User: The target is archaeal 30S ribosomal protein S3ae: MAIKGKVTKLKTRKGKKKWFPVKAPKIYNNKDLPQVTAYEPTELVGRMIMINMKEITGSGRDSNSRAKFEIVKVQGDTAMTESRGFFVSDAQVARVGRKAVTRIESVFYVNDKNGTKIKFKILLGSKNNISRVVQHEVRMLSENSIEKAVKKMDAESVFTVEAVKKFSTEIKKLSKPIYPINDAIIWKSSIVD

The starting minibinder is: HSEEEEREERAIAEQRRILDEMAAEGTLDDFEAVMKIIDQLAGGNFDLASKMQQLREEALAEQ

Co-folded model of the target and the binder:
Amino acid sequence: MAIKGKVTKLKTRKGKKKWFPVKAPKIYNNKDLPQVTAYEPTELVGRMIMINMKEITGSGRDSNSRAKFEIVKVQGDTAMTESRGFFVSDAQVARVGRKAVTRIESVFYVNDKNGTKIKFKILLGSKNNISRVVQHEVRMLSENSIEKAVKKMDAESVFTVEAVKKFSTEIKKLSKPIYPINDAIIWKSSIVD
Amino acid sequence: HSEEEEREERAIAEQRRILDEMAAEGTLDDFEAVMKIIDQLAGGNFDLASKMQQLREEALAEQ
């Protein structure tokens, strides 16, 4: 432990830190990710990393979103990860929100098919004024749509660009007979605990 | 240097200073605290945030 303060610093001498390869989840074909450091590979288990989705998909249009991965085990000297969340940049969401006359935000929880609890934050935007009664109806319909879809999925599959796009498309489809929504963004989704 | 490149260089320099302080305090491994700082400095630019995350990992390697 380093001594805190401006006067002295102590370095730990536990040998030399090493760099370890990291693999993306199996759903991404174990793609290579930036390496991580530790003294021993066992220290890596439980560590979180954030990866720009364009690094995973290879598409520049995915540059406004990130995946959260957790290192769940080490095989040899290679860290293996599982997906734990999906996040869109606040700047991108702000741009969409600024275009909207009516903004509907919702934070809610759903369970996947295995009982894993997942927190969602979504933004729905309309270029028209929408009454509060209609906003409530659209919000509830949107939450229910995601709940039903996620209940049939593994948690890791929830955090893909494809899944997020499907959630957005379905919300817009289901809301259309009630009131057309211009934008539906899955802002944040992550495993709770 | 363009003005955007100069802004990025200043953000990276500021991050480096903060990371040095966190290393001295033994808090550089606090993922949530570090990501909050990186996102604040990167201003929503995830390419810059990725570069900053790599710089953090290099700093961790020096401990």
């Amino acid at each position: 432990m380093a001594i805190k303060g401006k006067v002295t610093k102590l370095k730990t001498r536990k040998g030399k830190k090493k760099w370890f390869p990291v693999k993306a989840p199996k759903i991404y074909n174990n793609k290579d990710l930036p390496q991580v450091t530790a003294y021993e590979p066992t220290e890596l288990v439980g560590r979180m990393i954030m990866i720009n989705m364009k690094e995973i998909t290879g598409s520049g249009r995915d540059s406004n979103s990130r995946a959260k991965f957790e290192i769940v085990k080490v095989q040899g000297d290679t860290a293996m990860t599982e997906s734990r969340g999906f996040f869109v940049s606040d700047a991108q969401v702000a741009r969409v929100g600024r275009k909207a006359v009516t903004r509907i935000e919702s934070v809610f929880y759903v369970n996947d098919k295995n009982g894993t609890k997942i927190k969602f934050k979504i933004l729905l935007g309309s270029k028209n004024n929408i009454s509060r009664v209609v906003q409530h109806e659209v919000r509830m319909l949107s939450e229910n749509s995601i709940e039903k879809a996620v209940k049939k999925m593994d948690a890791e599959s929830v955090f893909t660009v494809e899944a997020v796009k499907k959630f957005s498309t379905e919300i817009k489809k289901l809301s259309k007979p009630i009131y057309p929504i211009n934008d539906a963004i899955i802002w944040k989704s992550s495993i709770v605990d | 240097h363009s003005e955007e490149e100069e802004r990025e260089e200043r953000a990276i320099a500021e991050q480096r200073r903060i990371l040095d302080e966190m290393a001295a305090e033994g808090t550089l491994d606090d993922f949530e605290a570090v990501m909050k700082i990186i996102d604040q400095l990167a201003g929503g630019n995830f390419d810059l945030a990725s570069k900053m995350q790599q710089l953090r990992e290099e700093a961790l390697a020096e401990q």

Model: All structures and binding outcomes described here come from computational prediction, not measurement.

User: What does E57I do as the first step?

Model: Binder Glu57, in helix 3, rests against the target's Trp19 and Val36, hydrogen-bonds to the backbone and side chain of Thr37, and forms a salt bridge with Arg47. The substitution is predicted to weaken binding greatly. No reliable bound arrangement emerges, probably because isoleucine cannot supply those polar interactions.

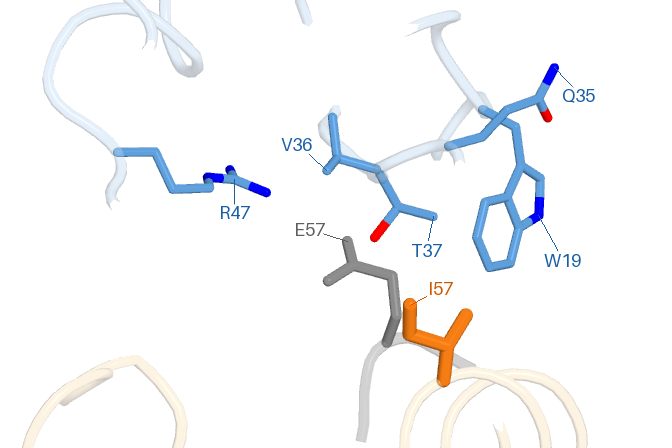
E57I is overlaid on the parent pose, with the old side chain gray, the new one orange, and target residues including Trp19, Thr37 and Arg47 blue. Here and below, any dashes link polar atoms that lie close in one sampled model; only those that persist from model to model count as bonds in the text.

User: And E57L?

Model: This replaces the same glutamate beside target Thr37 and Arg47, and predicted binding again weakens sharply. The binder's placement is uncertain. Moving the side chain's branch point does not help, which suggests the problem is lost polarity.

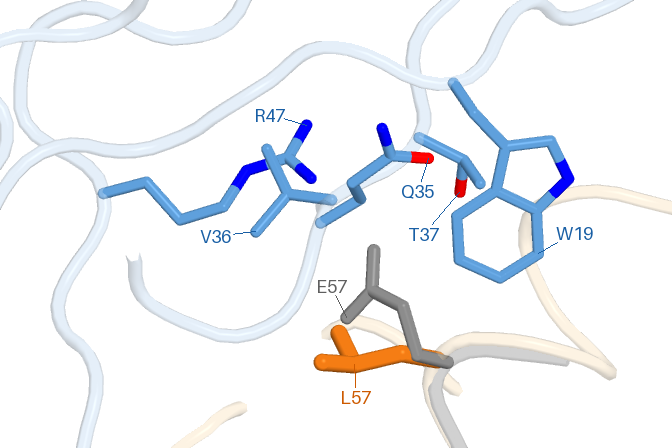
E57L is laid onto the parent pose near target Trp19, Thr37 and Arg47.

User: What about E57Y?

Model: Tyrosine takes over from the carboxylate that holds target Thr37 and Arg47. Binding is predicted to be far weaker, with no dependable pose. Its hydroxyl can hydrogen-bond, but a bulky, neutral ring is probably a poor stand-in for a charged group.

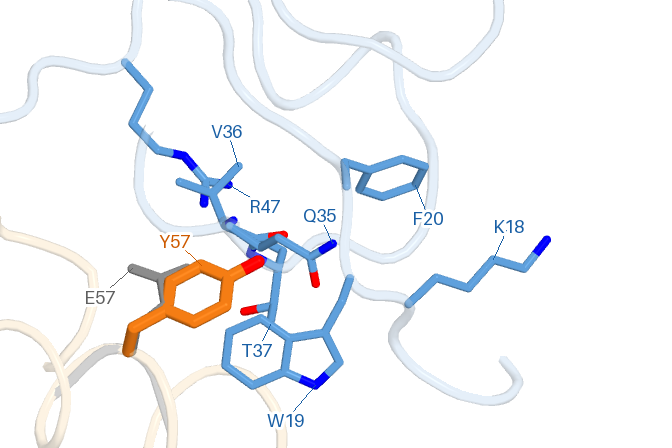
E57Y is superimposed on the parent pose among target Trp19, Phe20, Thr37 and Arg47.

User: How does A61M fare?

Model: Binder Ala61, late in helix 3, touches target Trp19 and Thr37. Methionine is predicted to leave binding about the same. It keeps those contacts and reaches target Lys17 and Lys18, though brushing flexible lysines may add little. The parent sequence keeps alanine.

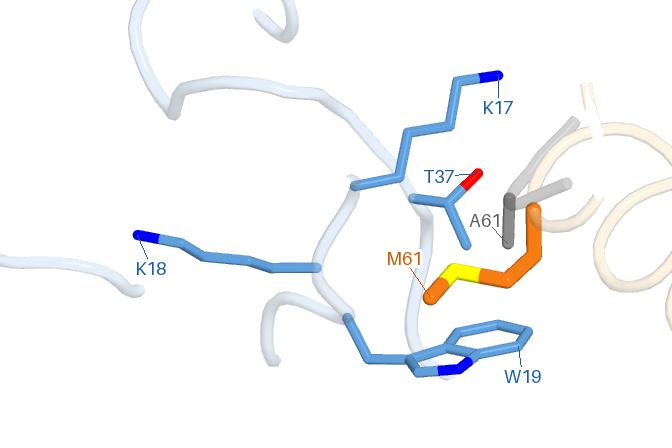
A61M is shown with target Lys17, Lys18, Trp19 and Thr37.

User: What happens with D47N?

Model: Binder Asp47, in helix 3, forms a salt bridge with target Lys54. This step is predicted to weaken binding, and the complex becomes uncertain. Asparagine is similar in size but neutral, so the lost charge is the likely cause.

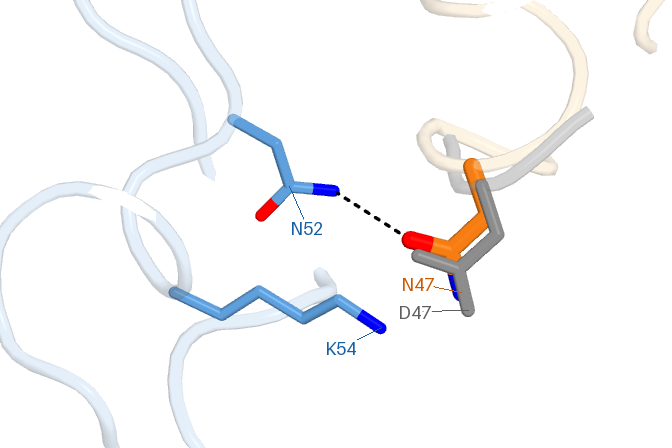
D47N appears beside target Asn52 and Lys54.

User: What does E57A do?

Model: It trims away the side chain that meets target Trp19, Val36, Thr37 and Arg47. The prediction is much weaker binding, without a trustworthy pose. Alanine is unlikely to clash, so losing glutamate's interactions best explains all the results at this position.

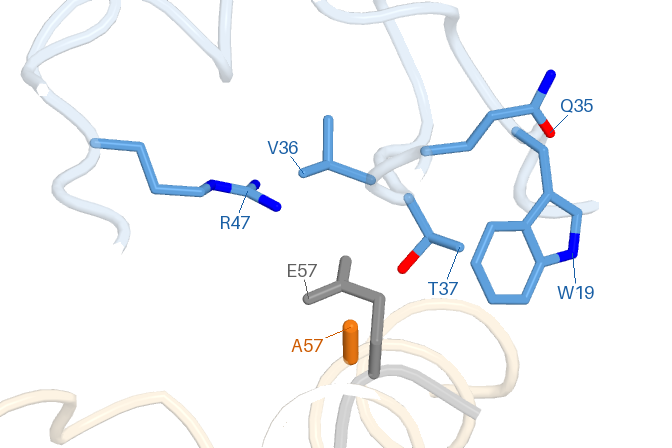
E57A is overlaid on the parent pose by target Trp19, Val36, Thr37 and Arg47.

User: And A49Q?

Model: Binder Ala49, in helix 3, only grazes target Arg66. Glutamine is predicted to weaken binding. Its contacts cannot be assigned reliably, but a longer side chain may crowd this part of the interface.

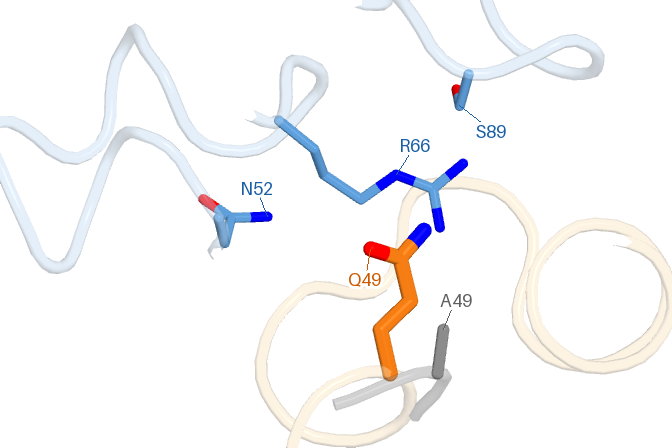
A49Q is shown near target Asn52, Arg66 and Ser89.

User: What about Q63D?

Model: Gln63, the binder's terminal loop residue, hydrogen-bonds through its backbone to target Tyr39. Predicted binding weakens with aspartate, and no clear pose remains. Aspartate could make the same backbone bond, so the contacts do not explain this.

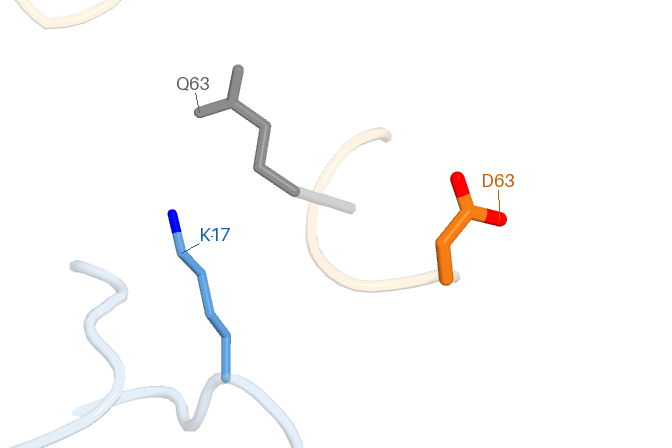
Q63D is laid onto the parent pose near target Lys17.

User: How does F46H turn out?

Model: Binder Phe46, in helix 3, lies against target Asn64, Ser65, Arg66 and Ser89. Histidine is predicted to weaken binding severely, leaving the placement unresolved. Although those target residues are polar, their backbone and carbon atoms may offer a surface that suits a more hydrophobic partner.

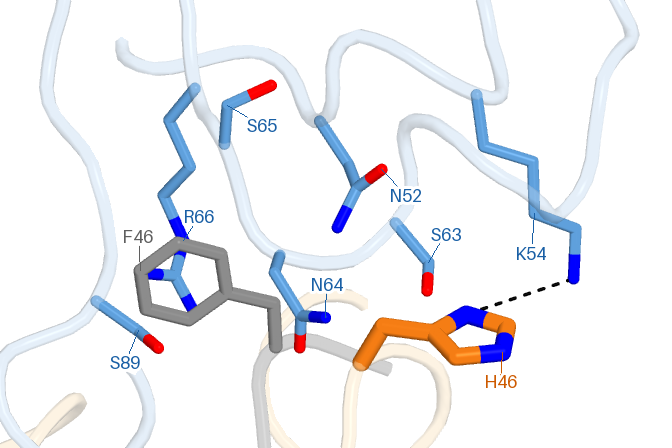
F46H is drawn with target Asn64, Ser65, Arg66 and Ser89.

User: And Q53Y?

Model: Binder Gln53, in helix 3, makes only glancing contact with target Met50 and Arg66. Weaker binding is predicted for tyrosine. There is no convincing pose, and the rigid ring may be too large for the space. The parent sequence is still the starting one.

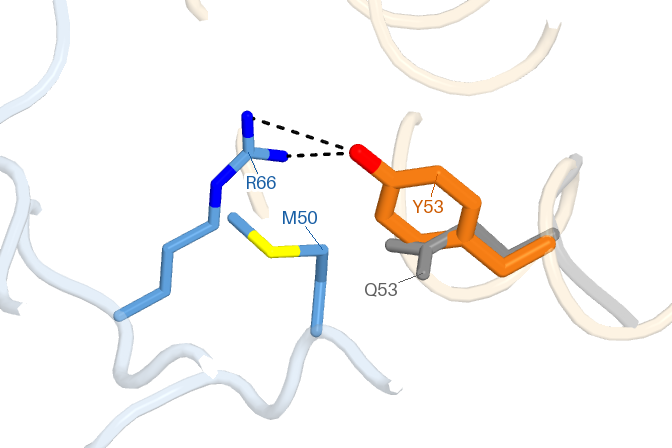
Q53Y appears next to target Met50 and Arg66.

User: What does F46L do?

Model: It replaces the ring lying against target Asn64, Ser65, Arg66 and Ser89, and is predicted to strengthen binding. Leucine keeps those partners, while binder Gln53 gains a hydrogen bond to the backbone of target Met50. A smaller hydrophobic side chain may let helix 3 settle more snugly. F46L joins the parent sequence.

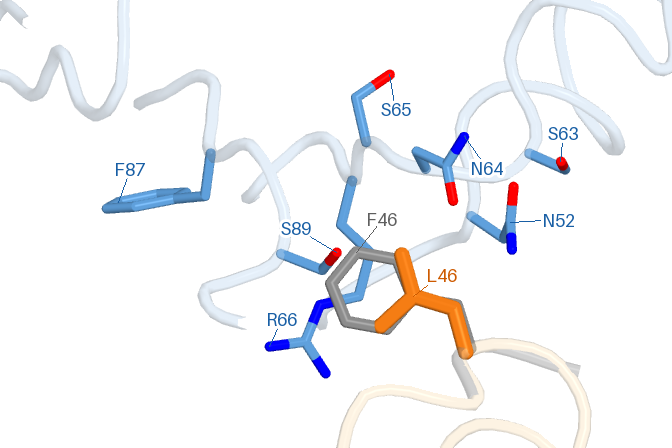
F46L is shown among target Asn64, Ser65, Arg66, Phe87 and Ser89.

User: What about E58I?

Model: Binder Glu58, in helix 3, leans on target Trp19. Predicted binding is essentially unchanged. Isoleucine touches the same ring, suggesting that this contact does not need a charge. The substitution is not carried forward.

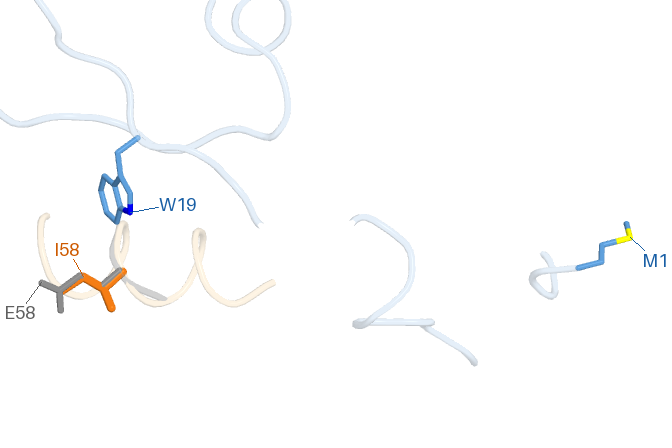
E58I is drawn with target Met1 and Trp19.

User: How does Q53L fare?

Model: In the parent sequence, Gln53 now hydrogen-bonds to the backbone of target Met50. With leucine, binding is predicted to strengthen. The hydrogen bond gives way to nonpolar contact with Met50, and leucine probably suits methionine's greasy side chain without tyrosine's bulk. The parent sequence becomes F46L+Q53L.

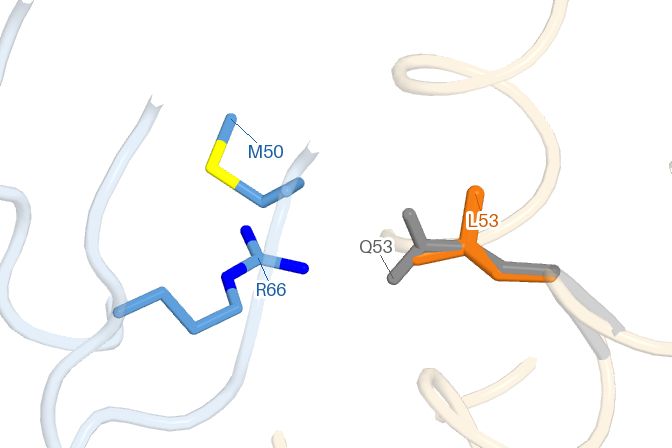
Q53L appears beside target Met50 and Arg66.

User: And Q15L?

Model: Binder Gln15, in helix 1, has no lasting contact with the target. This step is predicted to strengthen binding. Leucine makes no consistent contact either, so the interface offers no explanation, though it might stabilize the binder's helical fold. The parent sequence becomes Q15L+F46L+Q53L.

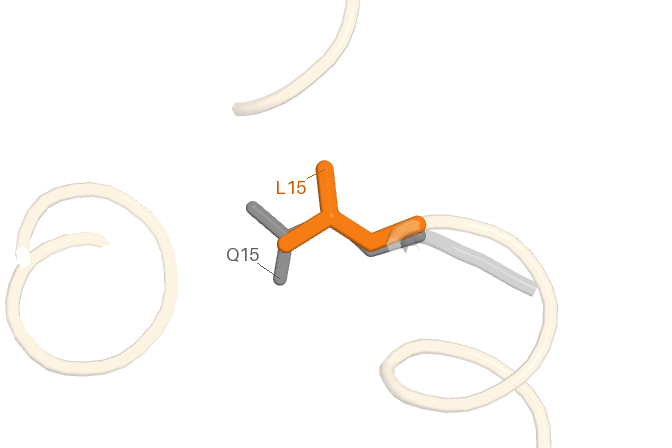
Q15L is shown with no target residue close enough to draw.

User: What happens with E25S?

Model: Binder Glu25, also in helix 1, has no regular partner on the target. Serine is predicted to make little difference to binding. It likewise forms no persistent contact, which probably explains the tolerance. The parent sequence keeps glutamate.

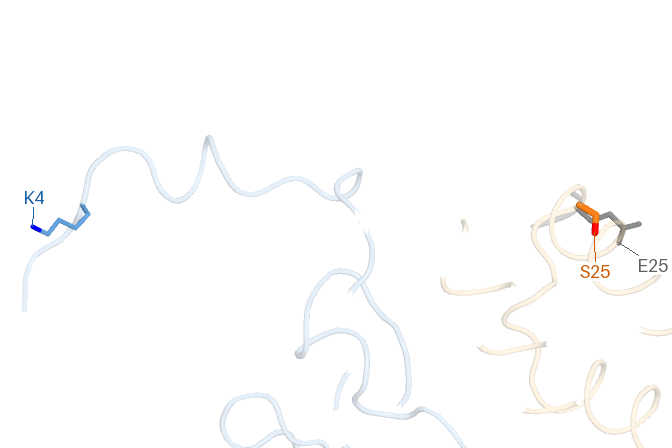
E25S is drawn with target Lys4.

User: What does L46I do?

Model: Binder Leu46 sits against target Asn64, Ser65, Arg66 and Ser89. Isoleucine is predicted to weaken binding drastically, and the pose becomes unreliable. The two are isomers, so shape is the likely cause: branching next to the backbone may fit both the helix and this surface less well. Leucine stays.

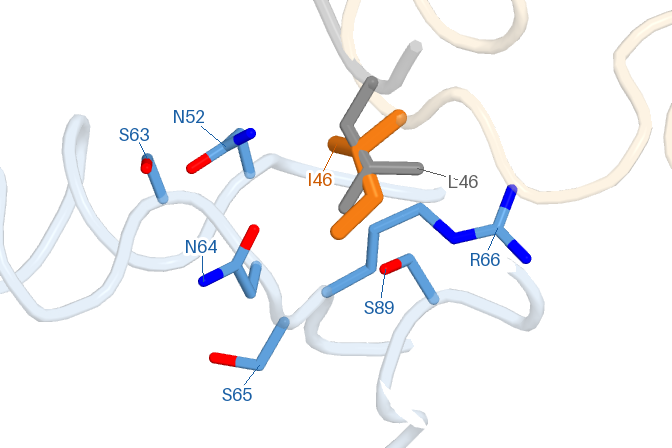
L46I is shown near target Asn64, Ser65, Arg66 and Ser89.

User: Which design is best overall?

Model: Q15L+F46L+Q53L is predicted to bind far more strongly than the starting design, with a confidently modelled interface. Its sequence is: HSEEEEREERAIAELRRILDEMAAEGTLDDFEAVMKIIDQLAGGNLDLASKMLQLREEALAEQ

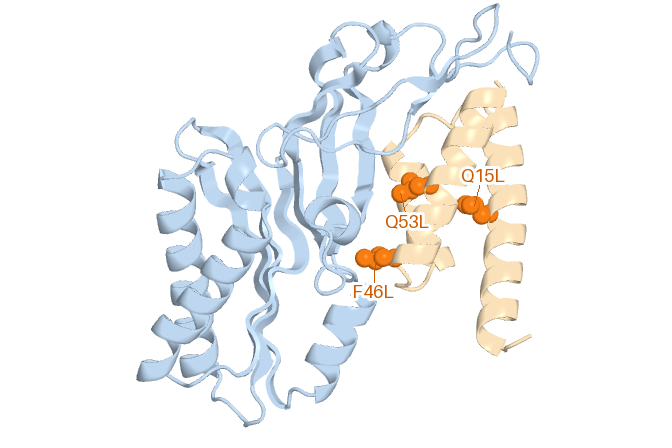
The final complex has the target in pale blue and the binder in pale orange, with the Q15L+F46L+Q53L side chains as orange spheres.

User: What does this target want from a binder?

Model: The predictions favor a helix 3 that combines specific charges with well-shaped hydrophobic side chains. Glutamate is preferred at binder position 57, where it meets target Trp19, Val36, Thr37 and Arg47, and aspartate at 47, facing target Lys54. Leucine is favored at 46, against target Asn64 through Arg66 and Ser89, and at 53, against target Met50. Away from the interface, leucine is also favored at 15.

In helix 2, binder Phe31 covers target Met48, Ile49 and Met50, and binder Met35 also meets Met50. Binder Glu32 and Asp39 pair with target Lys68 and Arg66, respectively. These contacts persist in the final model, although no step tests them.

The predictions argue against removing the binder's charge at 47 or 57, and against histidine or isoleucine at 46, glutamine at 49, tyrosine at 53 and aspartate at 63. Extra hydrophobicity at 58 or 61 brings no clear predicted gain.